Mutating a nanobody against a bacterial YCII-related domain-containing protein

The target is a bacterial YCII-related domain-containing protein, or possibly one domain of it: MAKFVAIGHYCGDVLEKRAPYRDAHLAGLQAQKEQGILITIGPTKDLTLFVAIYEAASQKVVEALVTGDPYWQNGIWTDYEIKEWIQAIG

The starting nanobody, numbered sequentially like the target rather than by an antibody scheme, is: QVQLQESGGGLVEAGGSLRLSCLGSGLTNILLIMGWFRQAPGKEREFVASIMLIYDTTNYADSVKGRFTISRDNAKNTVYLQMSSLKPEDTAVYYCAGLLVSGDYVWGQGTQVTVSS

The two are predicted to dock like this:
Amino acid sequence: MAKFVAIGHYCGDVLEKRAPYRDAHLAGLQAQKEQGILITIGPTKDLTLFVAIYEAASQKVVEALVTGDPYWQNGIWTDYEIKEWIQAIG
Amino acid sequence: QVQLQESGGGLVEAGGSLRLSCLGSGLTNILLIMGWFRQAPGKEREFVASIMLIYDTTNYADSVKGRFTISRDNAKNTVYLQMSSLKPEDTAVYYCAGLLVSGDYVWGQGTQVTVSS
Repeated sequence: MAKFVAIGHYCGDVLEKRAPYRDAHLAGLQAQKEQGILITIGPTKDLTLFVAIYEAASQKVVEALVTGDPYWQNGIWTDYEIKEWIQAIG
Repeated sequence: QVQLQESGGGLVEAGGSLRLSCLGSGLTNILLIMGWFRQAPGKEREFVASIMLIYDTTNYADSVKGRFTISRDNAKNTVYLQMSSLKPEDTAVYYCAGLLVSGDYVWGQGTQVTVSS
């Protein structure tokens, strides 16, 4: 198991556009947290970026979670980067 | 342990339909994605369709889009592949596959689909 950071951008007009998908998105995030794979996630205050920390077996697993998310599927998230992450303090 | 068991393969005429089933058993709560791959004689195994179990999000290979539909039944731990408008090029052994939260894959034994012209 390793830790990964995922960072990506929201679309424009995110508050309006995400509304139909938000309940499913949040429910899926809660399920991932209960499975121990999602450590934390949230948007920046200006709603331009999302930032998430995962503990997963590989980058492939993290990419499957990000690309399977209704926000990715419906263009709410417009891009992402995934990097293996070293937790120095925590 | 997770085991996957396919069923529903057979011989069908071109233009016909067939439904494959994949039953998951064992510790199925560690499955992240279930899906289908196929392998024709002399070719590499290729992706067909998948469903992500957290969101029911589906993905399809371009060659089957509009013709195949993946779905599941939560109560039965079963994933289905509804194949329609079948072509001779769809002839292959179809494998059910699961991606585990561990990053490992589990595979079924395969079921033969033969589409005659």

All structures and effects on binding described here are computed predictions, not laboratory measurements.

1. The first variant changes the binder's Val101 to Ala and Gly103 to Pro, and it scores below the starting design, which remains the incumbent. Both original CDR3 residues lightly touch the target's Ala57 and Val61, and Val101 also grazes Gln35. The variant has no reliable pose. Alanine shortens a hydrophobic side chain and proline restricts a flexible backbone, so either could be responsible.

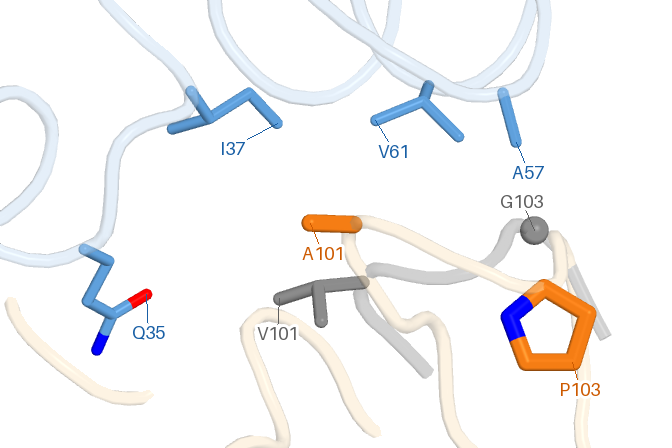
Val101 to Ala and Gly103 to Pro near the target's Gln35, Ile37, Ala57 and Val61, with old side chains gray, new ones orange and target residues blue. The close-ups each come from a single predicted structure, whose polar contacts are dashed; the discussion ignores those that don't recur across predictions.

2. Mutating Ile54 to Asn in CDR2 leaves the score about level with the incumbent's, and the mutation is not kept. Isoleucine rests against the target's helical Gly28, whereas asparagine only brushes Gly28, Ala31, Gln32 and Gln35. Elsewhere, the binder's Val101 settles against Gln35. Position 54 appears to tolerate a polar side chain.

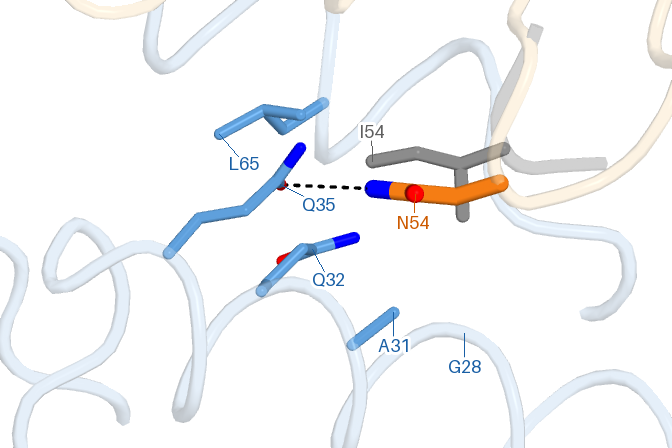
Ile54 to Asn, with the target's Gly28, Ala31, Gln32, Gln35 and Leu65.

3. With Tyr105 to Leu in CDR3, the variant scores below the incumbent and is discarded. Tyrosine lies against the target's Lys60, but with leucine the complex cannot be placed with confidence. One plausible reason is that leucine offers a charged lysine neither an aromatic face nor a polar group.

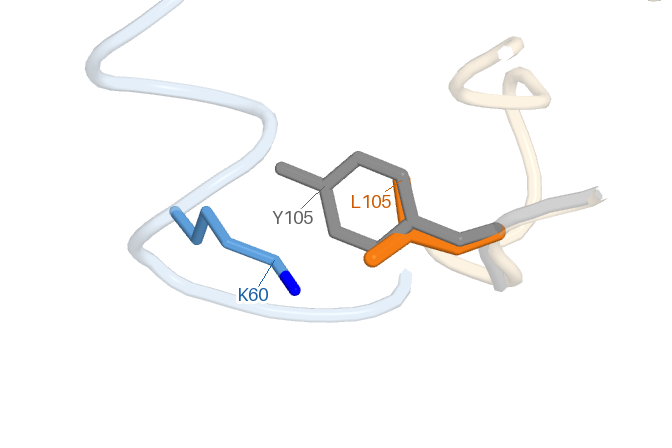
Tyr105 to Leu beside the target's Lys60, with the variant laid onto the earlier design's pose.

4. Thr57 to Ala and Leu99 to Trp together score on a par with the incumbent, which stays. In CDR2, Thr57 hydrogen bonds to the backbone of the target's Gly68 and packs against Gly68 and Gln73; alanine retains only a faint touch on Gly68. In CDR3, Leu99 grazes the target's Lys60 and Ala64, while the larger tryptophan packs against both and against Val61. The binder's Met52, Ile54 and Val101 also gain packing on the target's Ala64, Ala31 and Ile37, respectively. These gains may offset the lost hydrogen bond, though neither mutation is tested alone.

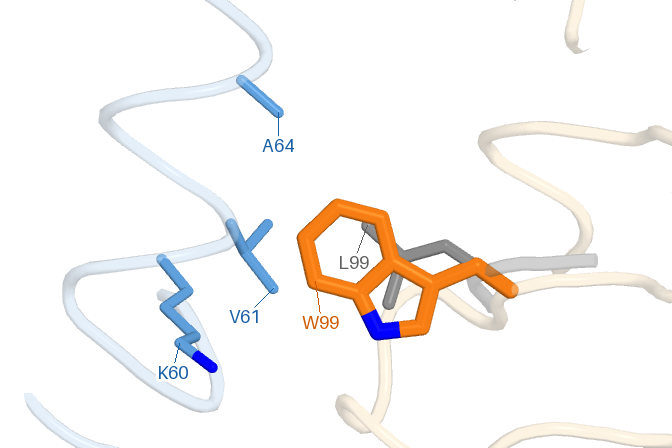
Leu99 to Trp, with the target's Lys60, Val61 and Ala64.

5. A variant carrying Met52 to Leu and Tyr55 to Thr, both in CDR2, scores far below the incumbent and is set aside. Met52 lies on the target's Leu65 and Gly68. Tyr55 packs against the target's Gly28, Gly68, Asp69 and Pro70 and hydrogen bonds to Gln32 and Asp69. No dependable pose remains after the change. Threonine has a hydroxyl but lacks tyrosine's reach, and leucine branches where methionine is slender, so the loss could come from either position.

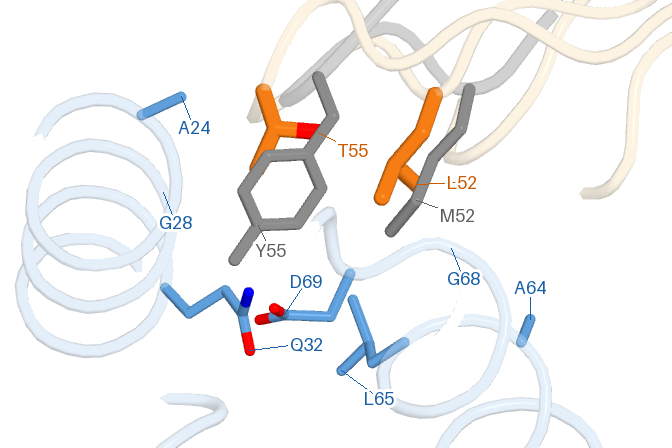
Tyr55 to Thr and Met52 to Leu, with the target's Ala24, Gly28, Gln32, Ala64, Leu65, Gly68 and Asp69.

6. On its own, Tyr55 to Lys also scores far below the incumbent, so tyrosine stays. The ring's packing and its hydroxyl's bonds give way to an uncertain pose, even though lysine could in principle pair with the target's Asp69. Glycines in a helix leave room for a flat ring to lie close to the backbone, and a flexible, charged chain probably cannot fill the space at the target's Gly28 and Gly68 in the same way.

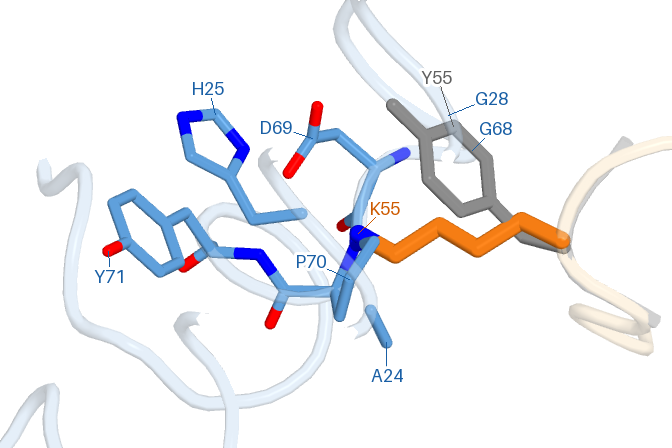
Tyr55 to Lys, laid onto the earlier design's pose, with the target's Ala24, His25, Gly28, Gly68, Asp69, Pro70 and Tyr71.

7. Combining Leu32 to Asp with Tyr55 to Asp puts the score far below the incumbent's, and neither mutation is retained. Leu32, in CDR1, makes a hydrophobic contact with the target's Leu65, and Tyr55 makes the contacts already described. The variant finds no trustworthy pose. One carboxylate would face a leucine and the other would replace the ring near the target's acidic Asp69. Both seem unfavorable, but their effects cannot be separated.

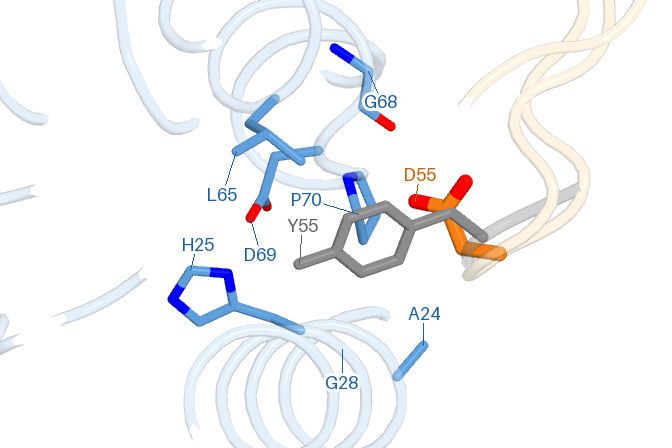
Tyr55 to Asp, laid onto the earlier design's pose, with the target's Ala24, His25, Gly28, Leu65, Gly68, Asp69 and Pro70.

8. Val101 to Leu scores above the incumbent and takes its place. Valine lightly touches the target's Gln35, Ala57 and Val61; leucine, just as lightly, touches Ile37, Ala57 and Val61. The binder's Ile54 also gains packing against the target's Gln32. A longer hydrophobic side chain may suit these nonpolar neighbors, although such faint contacts explain the improvement only in part.

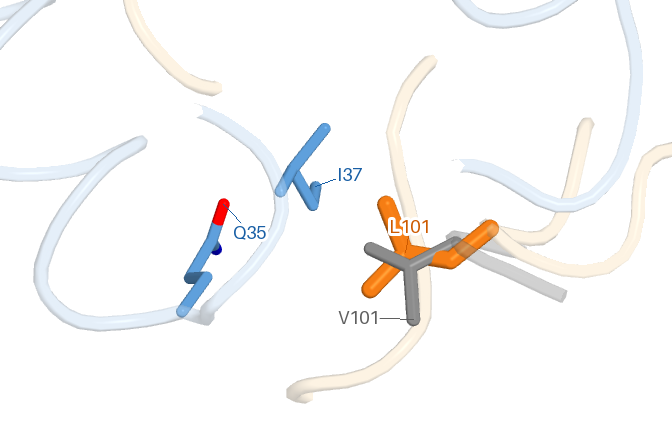
Val101 to Leu, with the target's Gln35 and Ile37.

9. Changing Tyr105 to Asp lifts the score above the incumbent's, and this variant, which also carries Leu101, becomes the new incumbent. By this stage the tyrosine only skims the target's Lys60, whereas aspartate forms a salt bridge with it. Together with the leucine result in variant 3, this suggests that position 105 benefits from complementing the lysine's charge and is poorly served by a purely aliphatic side chain.

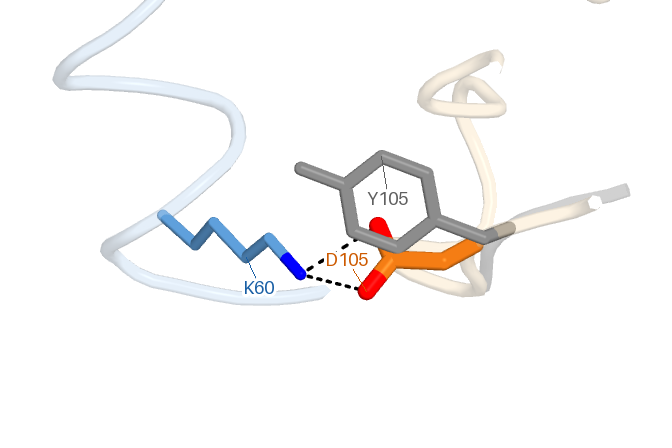
Tyr105 to Asp beside the target's Lys60.

10. The variant with Leu32 to Met scores far below the incumbent and is dropped. Leucine packs against the target's Leu65, while methionine spreads across Val61, Ala64 and Leu65 on the same helix. Meanwhile the binder's Ile54 loses its packing on the target's Gln32. The contacts do not readily explain so large a fall. Leucine's branched shape may matter, and touching more of the target clearly does not guarantee stronger predicted binding.

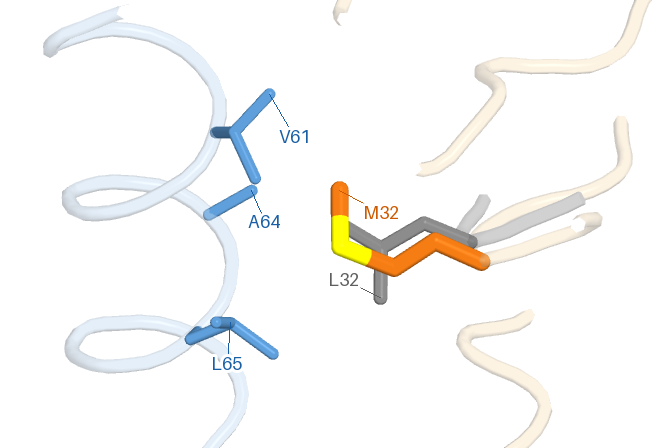
Leu32 to Met, with the target's Val61, Ala64 and Leu65.

11. Tyr55 to Val sends the score far below that of the incumbent, which is unchanged. In the incumbent, tyrosine packs against the target's Ala24 and His25 as well as Gly28, Gly68, Asp69 and Pro70, and still hydrogen bonds to Gln32 and Asp69. Valine yields no convincing pose. Hydrophobicity alone appears insufficient: like threonine, lysine and aspartate, valine lacks the combination of a broad ring and a hydroxyl at its tip.

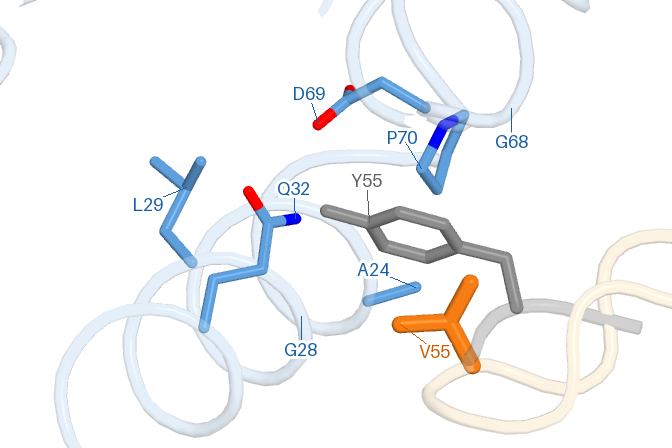
Tyr55 to Val, with the target's Ala24, Gly28, Leu29, Gln32, Gly68, Asp69 and Pro70.

12. When Thr57 is mutated to Phe, the variant scores far below the incumbent and is not adopted. Threonine hydrogen bonds to the backbone of the target's Gly68 and rests against Gln73; with phenylalanine the pose becomes unreliable. Alanine also gives up that bond in variant 4, yet that design holds level, albeit with a second mutation. Crowding by the bulky ring is therefore a likelier cause than loss of the bond alone.

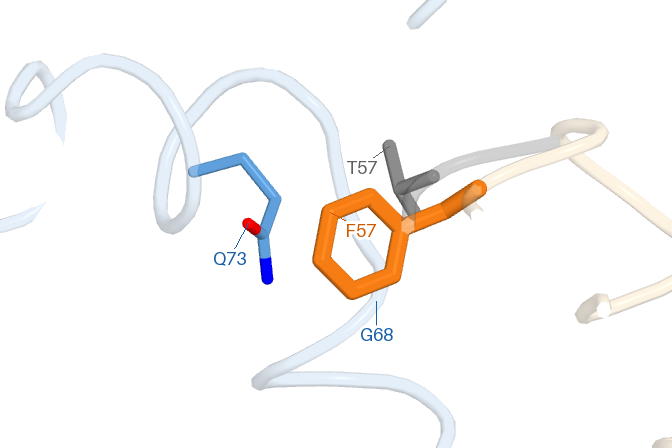
Thr57 to Phe, with the target's Gly68 and Gln73.

13. Ile33 to Val and Asn59 to Lys, made together, score above the incumbent, and both are carried forward. In CDR1, position 33 just brushes the target's Ala64 with either side chain. In CDR2, Asn59 grazes the target's Gln73, while the longer lysine forms a hydrogen bond to Thr67. That bond is a plausible source of the gain, but without separate variants neither mutation can be given the credit.

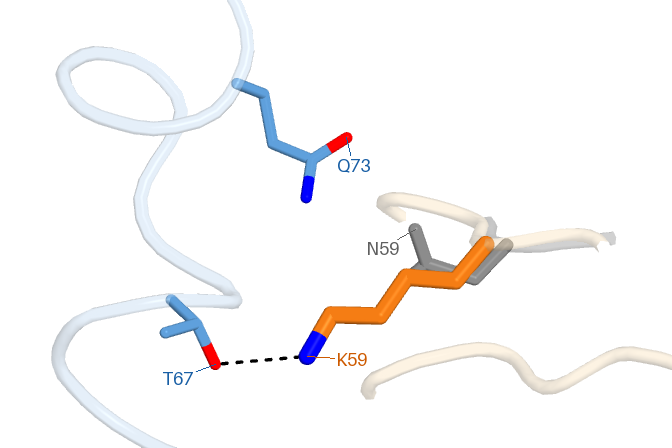
Asn59 to Lys, with the target's Thr67 and Gln73.

14. Asp56 to Gly scores about the same as the incumbent and is not taken up. Although position 56 lies between Tyr55 and Thr57 in CDR2, neither aspartate nor glycine makes a stable contact with the target. This probably explains why removing the side chain and its charge matters so little.

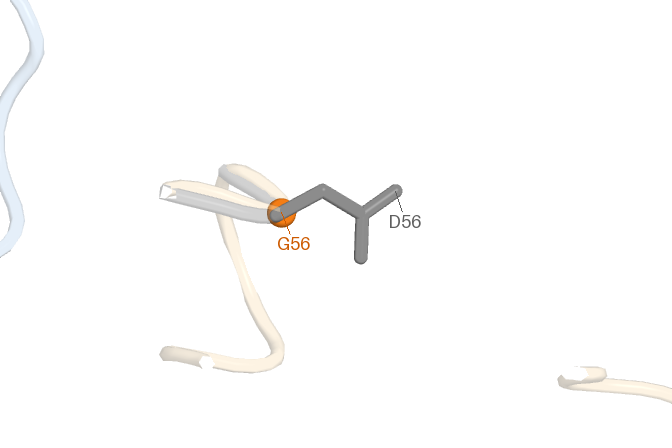
Asp56 to Gly, with no target residue close enough to be drawn.

15. The score is essentially unchanged by Met34 to Arg, so the incumbent keeps its methionine. Neither side chain at this CDR1 position engages the target consistently. The result says little about how the nanobody's own fold would tolerate a charge in place of a hydrophobic residue.

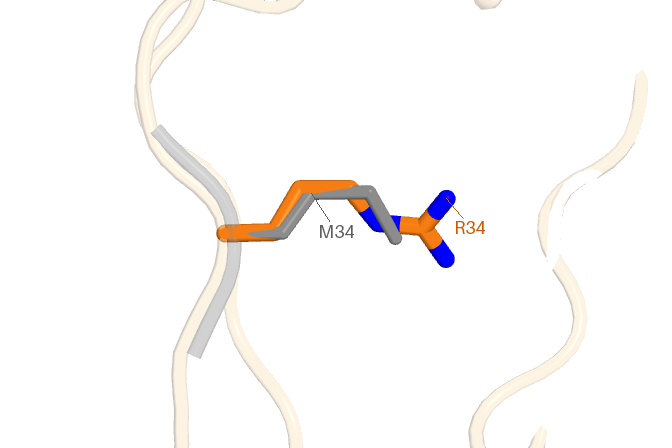
Met34 to Arg, with no target residue near enough to appear.

16. Asn29 to Ser and Ile30 to Ser leave the variant roughly even with the incumbent, which stands. These CDR1 positions have no lasting contact with the target before or after mutation. The binder's Tyr55 picks up packing against the target's His25, with no evident benefit to predicted binding.

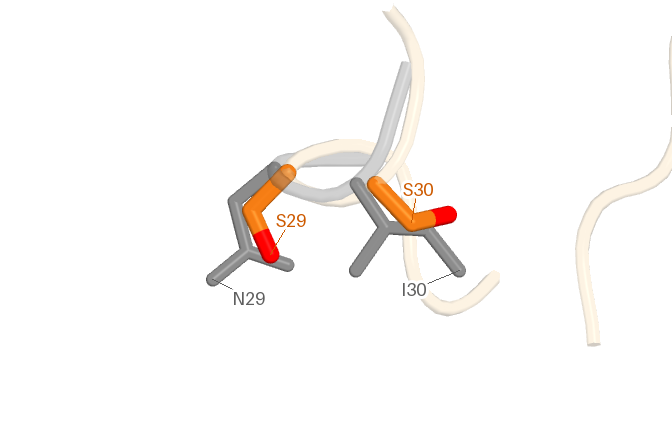
Asn29 to Ser and Ile30 to Ser, with no target residue within drawing range.

The best design overall is variant 13, which carries Ile33 to Val, Asn59 to Lys, Val101 to Leu and Tyr105 to Asp. It scores far above the starting design, and its interface is predicted with confidence.

Its sequence is: QVQLQESGGGLVEAGGSLRLSCLGSGLTNILLVMGWFRQAPGKEREFVASIMLIYDTTKYADSVKGRFTISRDNAKNTVYLQMSSLKPEDTAVYYCAGLLLSGDDVWGQGTQVTVSS

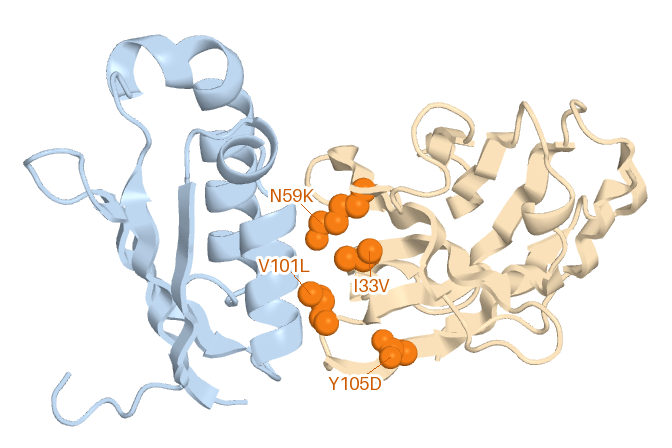
The whole final complex, with the target pale blue, the binder pale orange and the side chains that differ from the start shown as orange spheres.

The predictions favor a binder that covers this target's largely helical surface with closely fitting side chains, mainly from CDR2. Tyrosine at position 55 is the best-supported requirement, with its ring against the target's Gly28, Gly68, Asp69 and Pro70 and its hydrogen bonds to Gln32 and Asp69. The target's Leu65 is met by leucine at binder position 32 and by methionine at 52, though the latter is never varied alone. Position 57 suits a small residue, with threonine able to bond to the target's Gly68 backbone.

Around this core, the predictions favor aspartate at binder position 105 to pair with the target's Lys60, against which the binder's Leu99 also packs, and leucine at 101 near the target's Ile37, Ala57 and Val61. Lysine at 59, bonded to the target's Thr67, is favored in combination with valine at 33. Binder position 54 accepts isoleucine or asparagine, and positions 29, 30, 34 and 56 appear to contribute little.

The changes predicted to be worth avoiding are small or charged replacements for Tyr55, a bulky ring at 57, methionine at 32, leucine at 105, and alanine at 101 paired with proline at 103.